The binder covers a mixed surface on its target: the edges of several strands, the loops beside them, one face of a helix and the chain's C-terminal stretch. Greasy patches and prolines alternate with exposed arginines, so the surface offers both nonpolar contact and positive charge. The target is a cystatin domain-containing protein from Poaceae, the grass family, and the binder is a 73-residue minibinder made of three helices. Structures and outcomes alike are computed, not measured: a model builds each interface, and the predicted effect on binding comes from scoring it.

Target sequence: MAPRRRAPLLARVPERKDPHDIRANPKVQLAQAKRFATGVLEHYNKRKKIKFELLDAKPVISIPEPRCCYTHINFTARTSKEDSEEQLFFAEIYHCGPRRAPNGFIVTCCEPLGPDSAGDYFSFLLWDKTFREPDCTSVVRKNADFTYCFACTERKLHPRGESYVAGHCNIPRIYDYVR

Starting binder sequence: MEDEEEIILRKIYVILQKLVDFLMMLVDGGISAEEVEEEALKKVDELVSPDDPRLRKRFKKEMKEMVKFIFED

Modelled complex:
Amino acid sequence: MAPRRRAPLLARVPERKDPHDIRANPKVQLAQAKRFATGVLEHYNKRKKIKFELLDAKPVISIPEPRCCYTHINFTARTSKEDSEEQLFFAEIYHCGPRRAPNGFIVTCCEPLGPDSAGDYFSFLLWDKTFREPDCTSVVRKNADFTYCFACTERKLHPRGESYVAGHCNIPRIYDYVR
Amino acid sequence: MEDEEEIILRKIYVILQKLVDFLMMLVDGGISAEEVEEEALKKVDELVSPDDPRLRKRFKKEMKEMVKFIFED
């Protein structure tokens, strides 16, 4: 590769905002959340005679694991029926790259959430921090707490913990990586 | 004692979570694996104090391994 000509110092202008900088661009966050939720619904709808269409998606939360990543998603959708009501969903996807899956991820959980699922539904009411905060210490320890997602805490609504793979306790895995 | 360790571990986890959020946005951006890795490593230097070189080194290793896994040939 031929060396580049030296540019004047002014040509090294302060870097423009990267449109993919999630801290600085909420439109990029929304586009990503919608793309993930759309892929989840494509998967979910394969088994349904009446299909759900995406209404809204919340910013996603990443759950780091050794060499991989899961993402937890809340979104709303409804069926094409004219009288259908908005349905809240939880989903989990596993990022494995485009060579392993058409969308770069596979769906490891997709469940509708309801108001009668107090353990599941209470996280929907708590995008704010006042709901079910107090037991973070048990999640930080070495044992799994399948009632909680440590990665999301109160920022995502979850089904029963057996329904999804990641986030229940990553403290031993965190110890393995940072020690 | 317990609260102090938990706070430290939670802060470390949050930093890793932010790094992975950033990494996934880069992957979605359609740039090359080399560019994704370069930007992710810069982000580690932004989010992790130079006074903690062990954590910096560990998180850089994690970012490299994730990029390798996602873009595996």
């Amino acid at each position: 590769m031929a060396p580049r000509r030296r540019a004047p110092l002014l040509a090294r202008v302060p870097e423009r905002k990267d449109p993919h900088d999630i801290r600085a661009n909420p439109k990029v966050q929304l586009a990503q959340a919608k793309r993930f939720a759309t892929g989840v619904l494509e998967h979910y709808n394969k088994r349904k005679k009446i299909k759900f269409e995406l209404l809204d998606a919340k910013p996603v939360i990443s759950i780091p694991e050794p060499r991989c990543c899961y993402t937890h998603i809340n979104f709303t959708a409804r069926t094409s029926k004219e009288d259908s009501e908005e349905q809240l969903f939880f989903a989990e996807i596993y990022h494995c790259g485009p060579r392993r899956a058409p969308n770069g991820f596979i769906v490891t959980c997709c469940e509708p959430l309801g108001p009668d699922s107090a353990g599941d539904y209470f996280s929907f009411l708590l995008w704010d921090k006042t709901f079910r905060e107090p037991d973070c210490t048990s999640v930080v320890r070495k044992n799994a707490d399948f009632t909680y997602c440590f990665a999301c805490t109160e920022r995502k609504l979850h089904p029963r913990g057996e329904s999804y793979v990641a986030g229940h306790c990553n403290i031993p895995r965190i110890y393995d990586y940072v020690r | 004692m317990e609260d102090e360790e938990e706070i430290i571990l939670r802060k470390i986890y949050v930093i890793l979570q932010k790094l992975v959020d950033f990494l996934m946005m880069l992957v979605d951006g359609g740039i090359s694996a080399e560019e994704v890795e370069e930007e992710a490593l810069k982000k580690v230097d932004e989010l992790v104090s130079p006074d903690d070189p062990r954590l910096r080194k560990r998180f850089k290793k994690e970012m490299k391994e994730m990029v390798k896994f996602i873009f595996e040939d």

In the starting model, binder helix 1 does most of the covering. Y13 lies against target P64, F150 and A151, L16 against P64, and V20 against S62, P64 and C69. Q17 hydrogen-bonds to the target backbone at S62 and A151, and D28 forms a salt bridge with target R35. On helix 3, F69 sits among target R67, Y94, C96 and R100. This design is the first reference.

The first mutant combines four swaps: E to F at position 5, Y to F at position 13, K to N at position 43 and E to K at position 65. Binder Y13 touches target P64, F150 and A151, and E65 rests on target R67; E5 and K43 have no steady target contact. The combination is strongly disfavored by the calculation, and the reference stays. The pose shifts, F13 now meets P64 and P172, and N43 gains a hydrogen bond to target R23. K65 loses R67, plausibly because two positive charges repel.

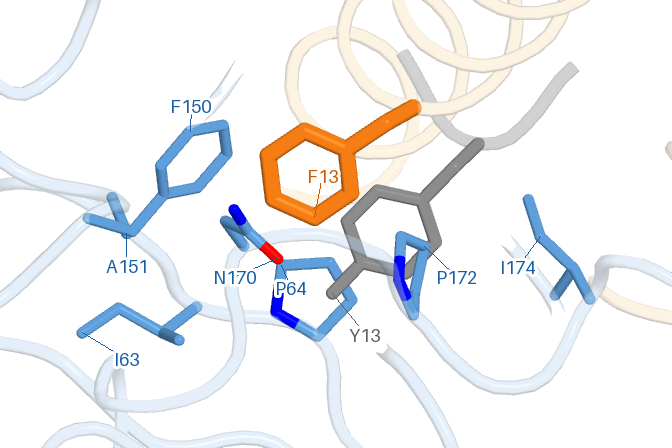
Binder Y to F at position 13, with the old side chain in gray, the new one in orange and target residues, including P64, F150, A151 and P172, in blue. In every panel, a dashed line is a polar contact in that particular model; a bond that most other predictions lack is treated as absent in the text.

The next mutant carries L to W at position 16, D to E at position 21 and E to L at position 46. In the reference, L16 sits on target P64, D21 hydrogen-bonds to the side chain and backbone of target S62, and E46 touches nothing steadily. The set is predicted to be deleterious, so none of it is kept. W16 reaches P64 and I174, E21 trades its hydrogen bonds for a salt bridge with target R23, and L46 contacts target D18. The pose moves and V20 loses S62; the bulk of tryptophan may contribute.

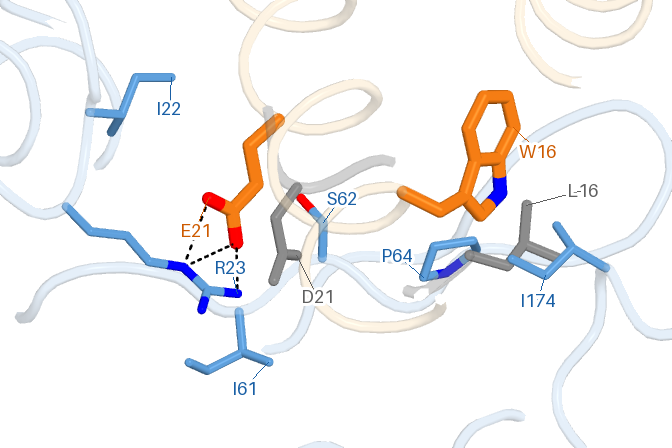
Binder L to W at position 16 and D to E at position 21, near target R23, S62, P64 and I174.

Another mutant joins E to R at position 2, Y to H at position 13, E to Y at position 46 and R to K at position 58. Y13 has the contacts already described, R58 lies on target Y177 and hydrogen-bonds to its backbone, and E2 and E46 are free of the target. The calculation disfavors this mutant by a large margin; the reference is unchanged. H13 turns up against target W127 and A151, Y46 finds D18 and P19, and K58 keeps Y177 without the hydrogen bond. Binder F69 loses C96 and R100 as the pose shifts. Histidine's smaller, more polar ring may suit the greasy patch less well.

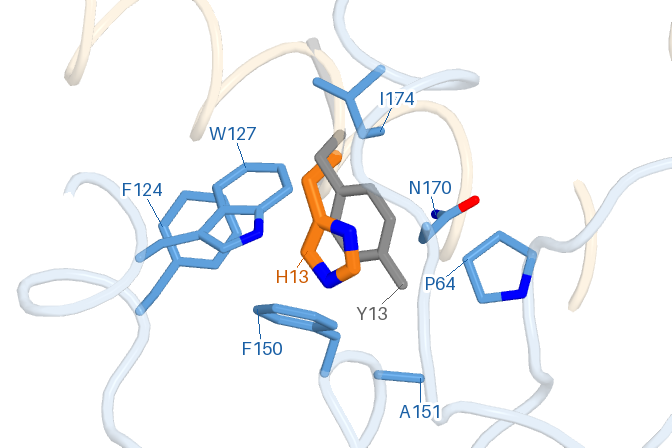
Binder Y to H at position 13, with the old binder laid onto the new pose, near target P64, W127, F150 and A151.

Four swaps follow together: D to E at position 21, M to T at position 24, E to W at position 46 and E to D at position 72. D21 bonds to target S62, M24 lies against target C69 and H95, and E72 forms a salt bridge with target R100. This mutant is predicted to be strongly deleterious, and the reference holds. The model settles on no reliable interface, so there are no new contacts to read. Threonine's loss of nonpolar bulk at position 24 is one possible reason among several.

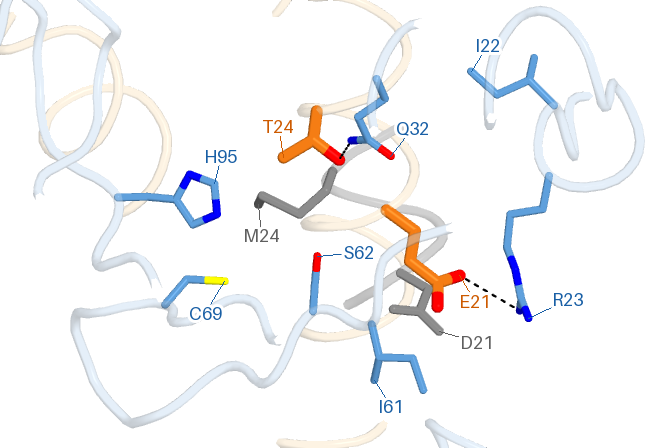
Binder D to E at position 21 and M to T at position 24, near target R23, S62, C69 and H95.

A narrower mutant pairs Y to F at position 13 with E to Q at position 65. The tyrosine touches target P64, F150 and A151; the glutamate touches R67. The pair is disfavored by the calculation, and neither swap is carried forward. Q65 keeps R67, while F13 keeps P64 and A151 but not F150. The ring survives and the hydroxyl does not, which suggests that tyrosine's polar end is useful here.

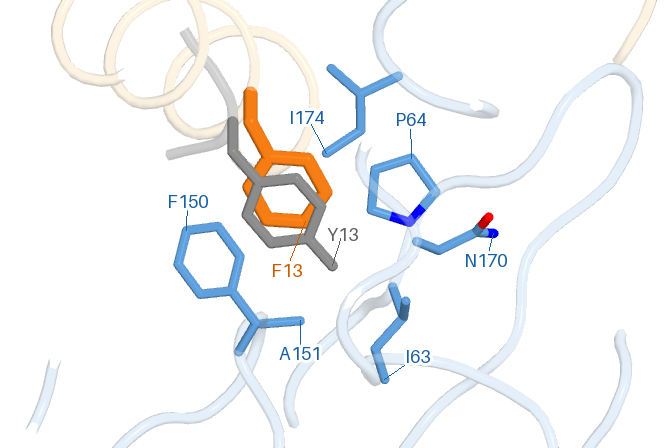
Binder Y to F at position 13, near target P64, F150 and A151.

The following mutant has E to R at position 5, Y to I at position 13, M to L at position 25 and E to D at position 62. M25 starts on target I22 and V28, E62 on Y177, and Y13 on its usual patch. Together they are predicted to be deleterious, and the reference remains in place. R5 gains target Y175, L25 sits on I22 and Q32, and D62 makes a salt bridge with R173 and a hydrogen bond to Y177. I13 moves to F124, F150 and I174, losing P64; the missing aromatic ring may outweigh the gains.

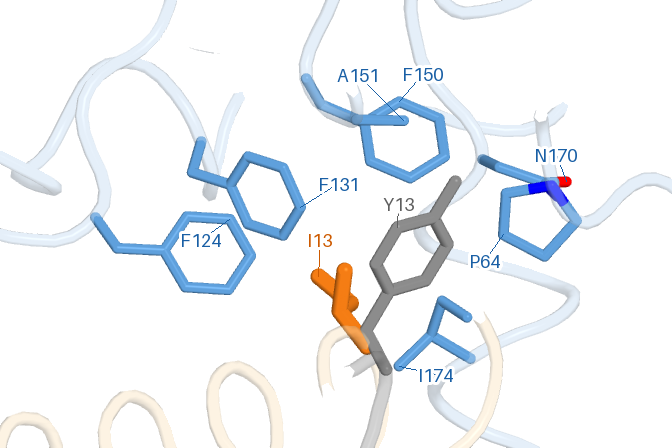
Binder Y to I at position 13, near target P64, F124, F150 and I174.

Two lysines come next: I to K at position 12, where isoleucine touches target V178, and E to K at position 46, which has no steady contact. The mutant is predicted to be neutral, and the reference is kept. Neither lysine settles on the target, though binder R10 gains a hydrogen bond to the backbone of target N170. That gain may offset the lost nonpolar contact.

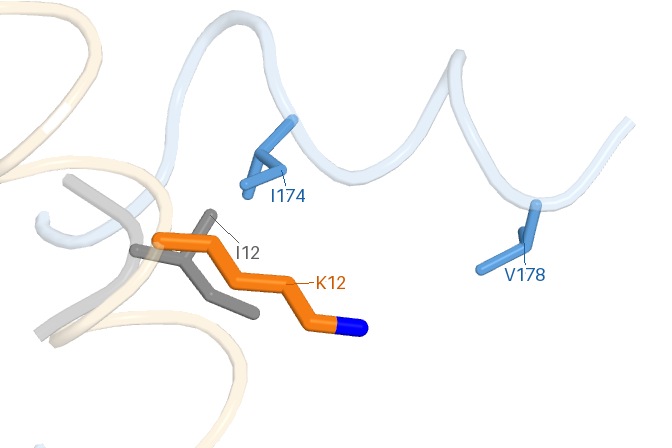
Binder I to K at position 12, near target I174 and V178.

Y to T at position 13 is then combined with F to W at position 69 and F to M at position 71. F69 contacts target R67, Y94, C96 and R100, with a backbone hydrogen bond to R100, while F71 only grazes R99. The calculation disfavors the trio, and the reference is retained. W69 keeps much of its site and adds hydrogen bonds to Y94 and the backbone of H95. T13 reaches only P172, so the small side chain probably leaves the patch poorly filled.

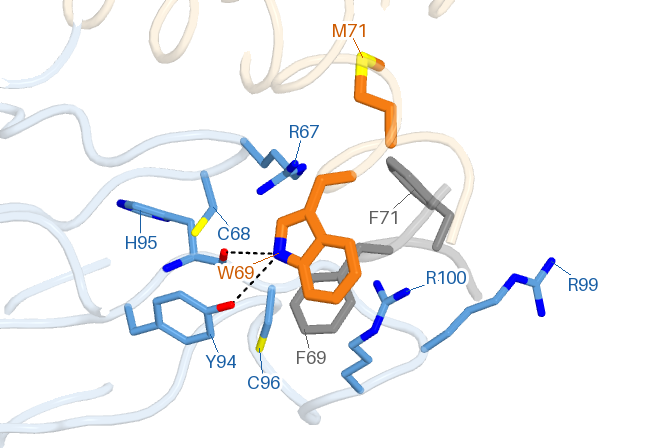
Binder F to W at position 69 and F to M at position 71, near target Y94, H95, C96, R99 and R100.

The next mutant brings D to Y at position 52, E to Q at position 62 and M to I at position 66. D52 has no steady contact, E62 lies on target Y177, and M66 lies on P64 and R67. The mutant is favored by the calculation, and all three swaps enter the new reference. Y52 rests on target A7, L9 and V178 and hydrogen-bonds to the backbone of A7; Q62 hydrogen-bonds to the backbone of E65 and touches P66; I66 meets R67 and C68. An aromatic side chain in place of an idle charge may help, but the swaps are not separated.

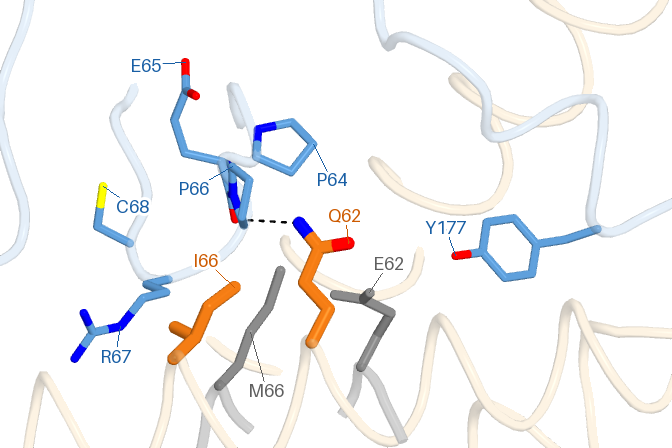
Binder E to Q at position 62 and M to I at position 66, near target E65, P66, R67 and C68.

Against this reference, a mutant pairs Y to T at position 13 with E to F at position 72. Y13 now also touches target I171, and E72 holds its salt bridge with R100. The pair is predicted to be strongly deleterious and is dropped. T13 merely brushes F150, N170 and P172, F72 has only a backbone hydrogen bond to R99, and Q17 loses its bond to the backbone of S62. Lost aromatic bulk and lost charge are both plausible causes.

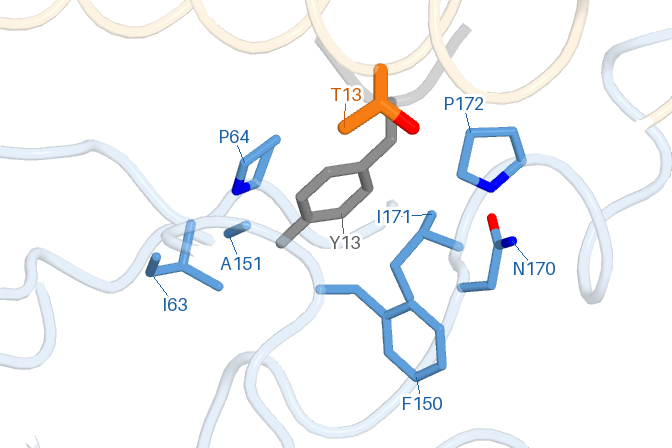
Binder Y to T at position 13, near target P64, F150, A151, I171 and P172.

Three swaps come together here: Y to L at position 13, V to K at position 20 and Y to S at position 52. V20 lies on target S62, P64 and C69, and the two tyrosines hold the contacts given above. The calculation strongly disfavors the mutant, leaving the reference untouched. No dependable pose emerges, so contacts cannot apportion the loss. A charged lysine in V20's nonpolar setting is a likely contributor.

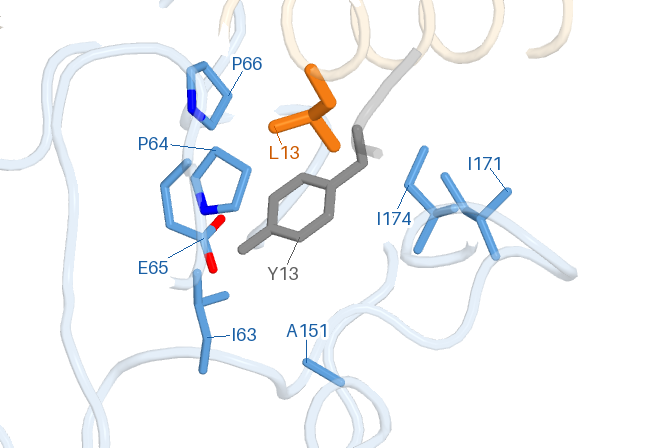
Binder Y to L at position 13, near target P64, A151, I171 and I174.

A two-swap mutant has D to S at position 21, replacing a hydrogen bond to target S62, and M to L at position 25, replacing contacts with I22, R23 and Q29. It is predicted to be beneficial, and both swaps join the reference. S21 barely meets S62, L25 rests on Q29 and Q32, and binder E5 loses Y175. The visible contacts do not explain the gain.

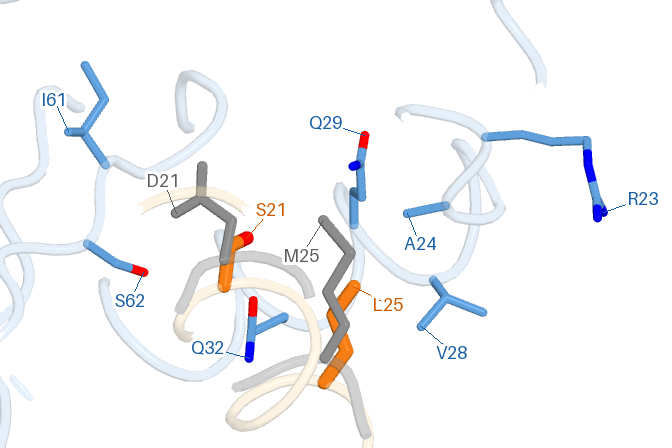
Binder D to S at position 21 and M to L at position 25, near target R23, Q29, Q32 and S62.

Building on that, four swaps are made: M to L at position 24, K to Y at position 43, E to G at position 65 and I to L at position 70. M24 touches target C69 and H95, K43 has no firm target contact, E65 lies on R67, and I70 skims H95 through P98. The mutant is favored by the calculation, and all four are carried forward. L24 keeps its predecessor's contacts, Y43 lies on R23, L70 settles on H95 and C96, and G65 touches nothing. The added nonpolar and aromatic contact may outweigh the loss at position 65.

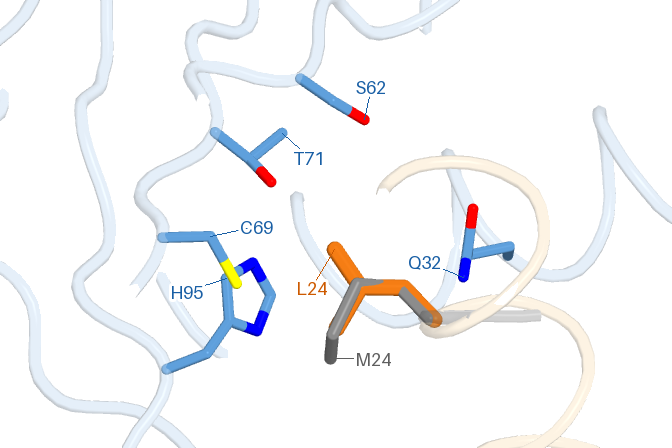
Binder M to L at position 24, near target Q32, C69 and H95.

Next come R to S at position 58, F to H at position 59, Q to S at position 62 and D to E at position 73. R58 grazes target P66 and Y175, F59 has no steady target contact, Q62 bonds to the backbone of E65, and D73 forms a salt bridge with R99. The mutant is predicted to be strongly deleterious, and the reference stands. The model again finds no trustworthy interface. Serine may be too short to replace Q62, but the four effects cannot be untangled.

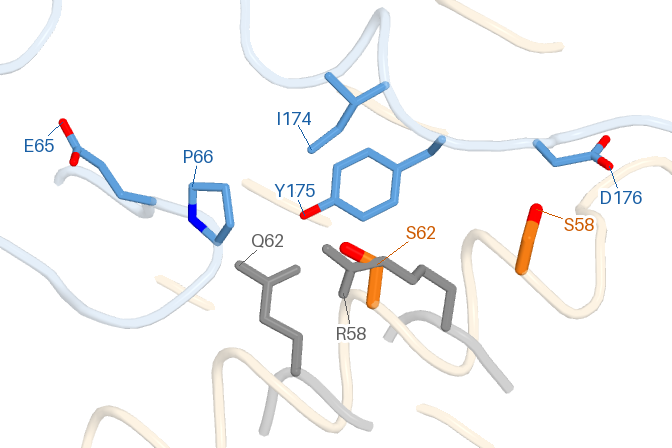
Binder Q to S at position 62 and R to S at position 58, with the mutant laid onto the earlier pose, near target E65, P66 and Y175.

One more mutant combines Q to E at position 17 with L to F at position 24. Q17 hydrogen-bonds to the target backbone at S62 and A151 and lies on P64; L24 touches C69 and H95. The calculation disfavors the pair heavily, and neither is adopted. F24 keeps the same contacts, whereas E17 swaps its hydrogen bonds for a salt bridge with R155 and contact with I61. Losing the neutral amide is the likelier problem, though F24 is not cleared.

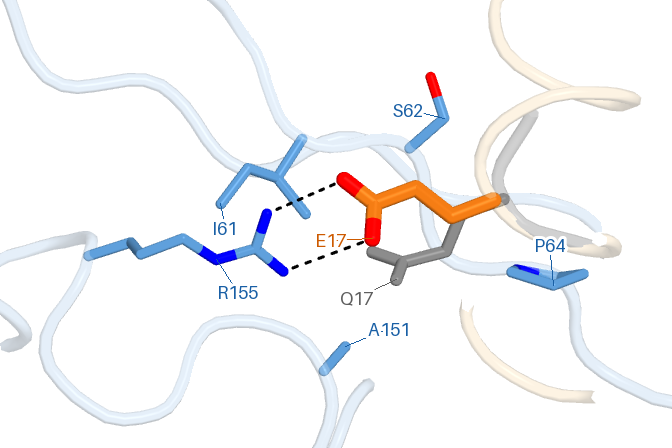
Binder Q to E at position 17, near target I61, S62, P64, A151 and R155.

The best design overall is therefore the reference with nine swaps from the start, at positions 21, 24, 25, 43, 52, 62, 65, 66 and 70. Its predicted improvement over the start is large, and its modelled interface is confident.

Final binder sequence: MEDEEEIILRKIYVILQKLVSFLLLLVDGGISAEEVEEEALKYVDELVSPDYPRLRKRFKKQMKGIVKFLFED

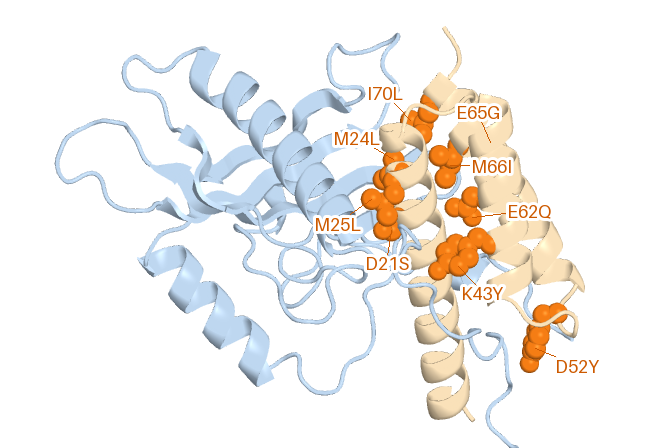
The whole final complex, with the target in pale blue, the binder in pale orange and the side chains that differ from the start as orange spheres.

What the predictions favor is a binder whose first helix fills the groove around target P64. Position 13 wants tyrosine: phenylalanine, histidine, isoleucine, leucine and threonine all appear only in disfavored mutants, always with other swaps. Leucine at 16 and valine at 20 supply nonpolar contact, and glutamine at 17 reaches the target backbone. Leucine suits position 24 beside C69 and H95; threonine and phenylalanine there came in poor combinations. On helix 3, F69 and L70 cover the strand around Y94 to C96, while Q62 and I66 cover P66 to C68.

Acidic side chains suit the arginines: in the final model D28 pairs with target R35, E46 with R23 and D73 with R99. Yet charge is not needed everywhere, since position 65 tolerates glycine and position 21 tolerates serine in favored mutants. Aromatic residues at 43 and 52 add contact at the edges. The predictions advise against shrinking Y13, placing charge at 17 or 20, or crowding position 16, with the caution that no swap was tested alone.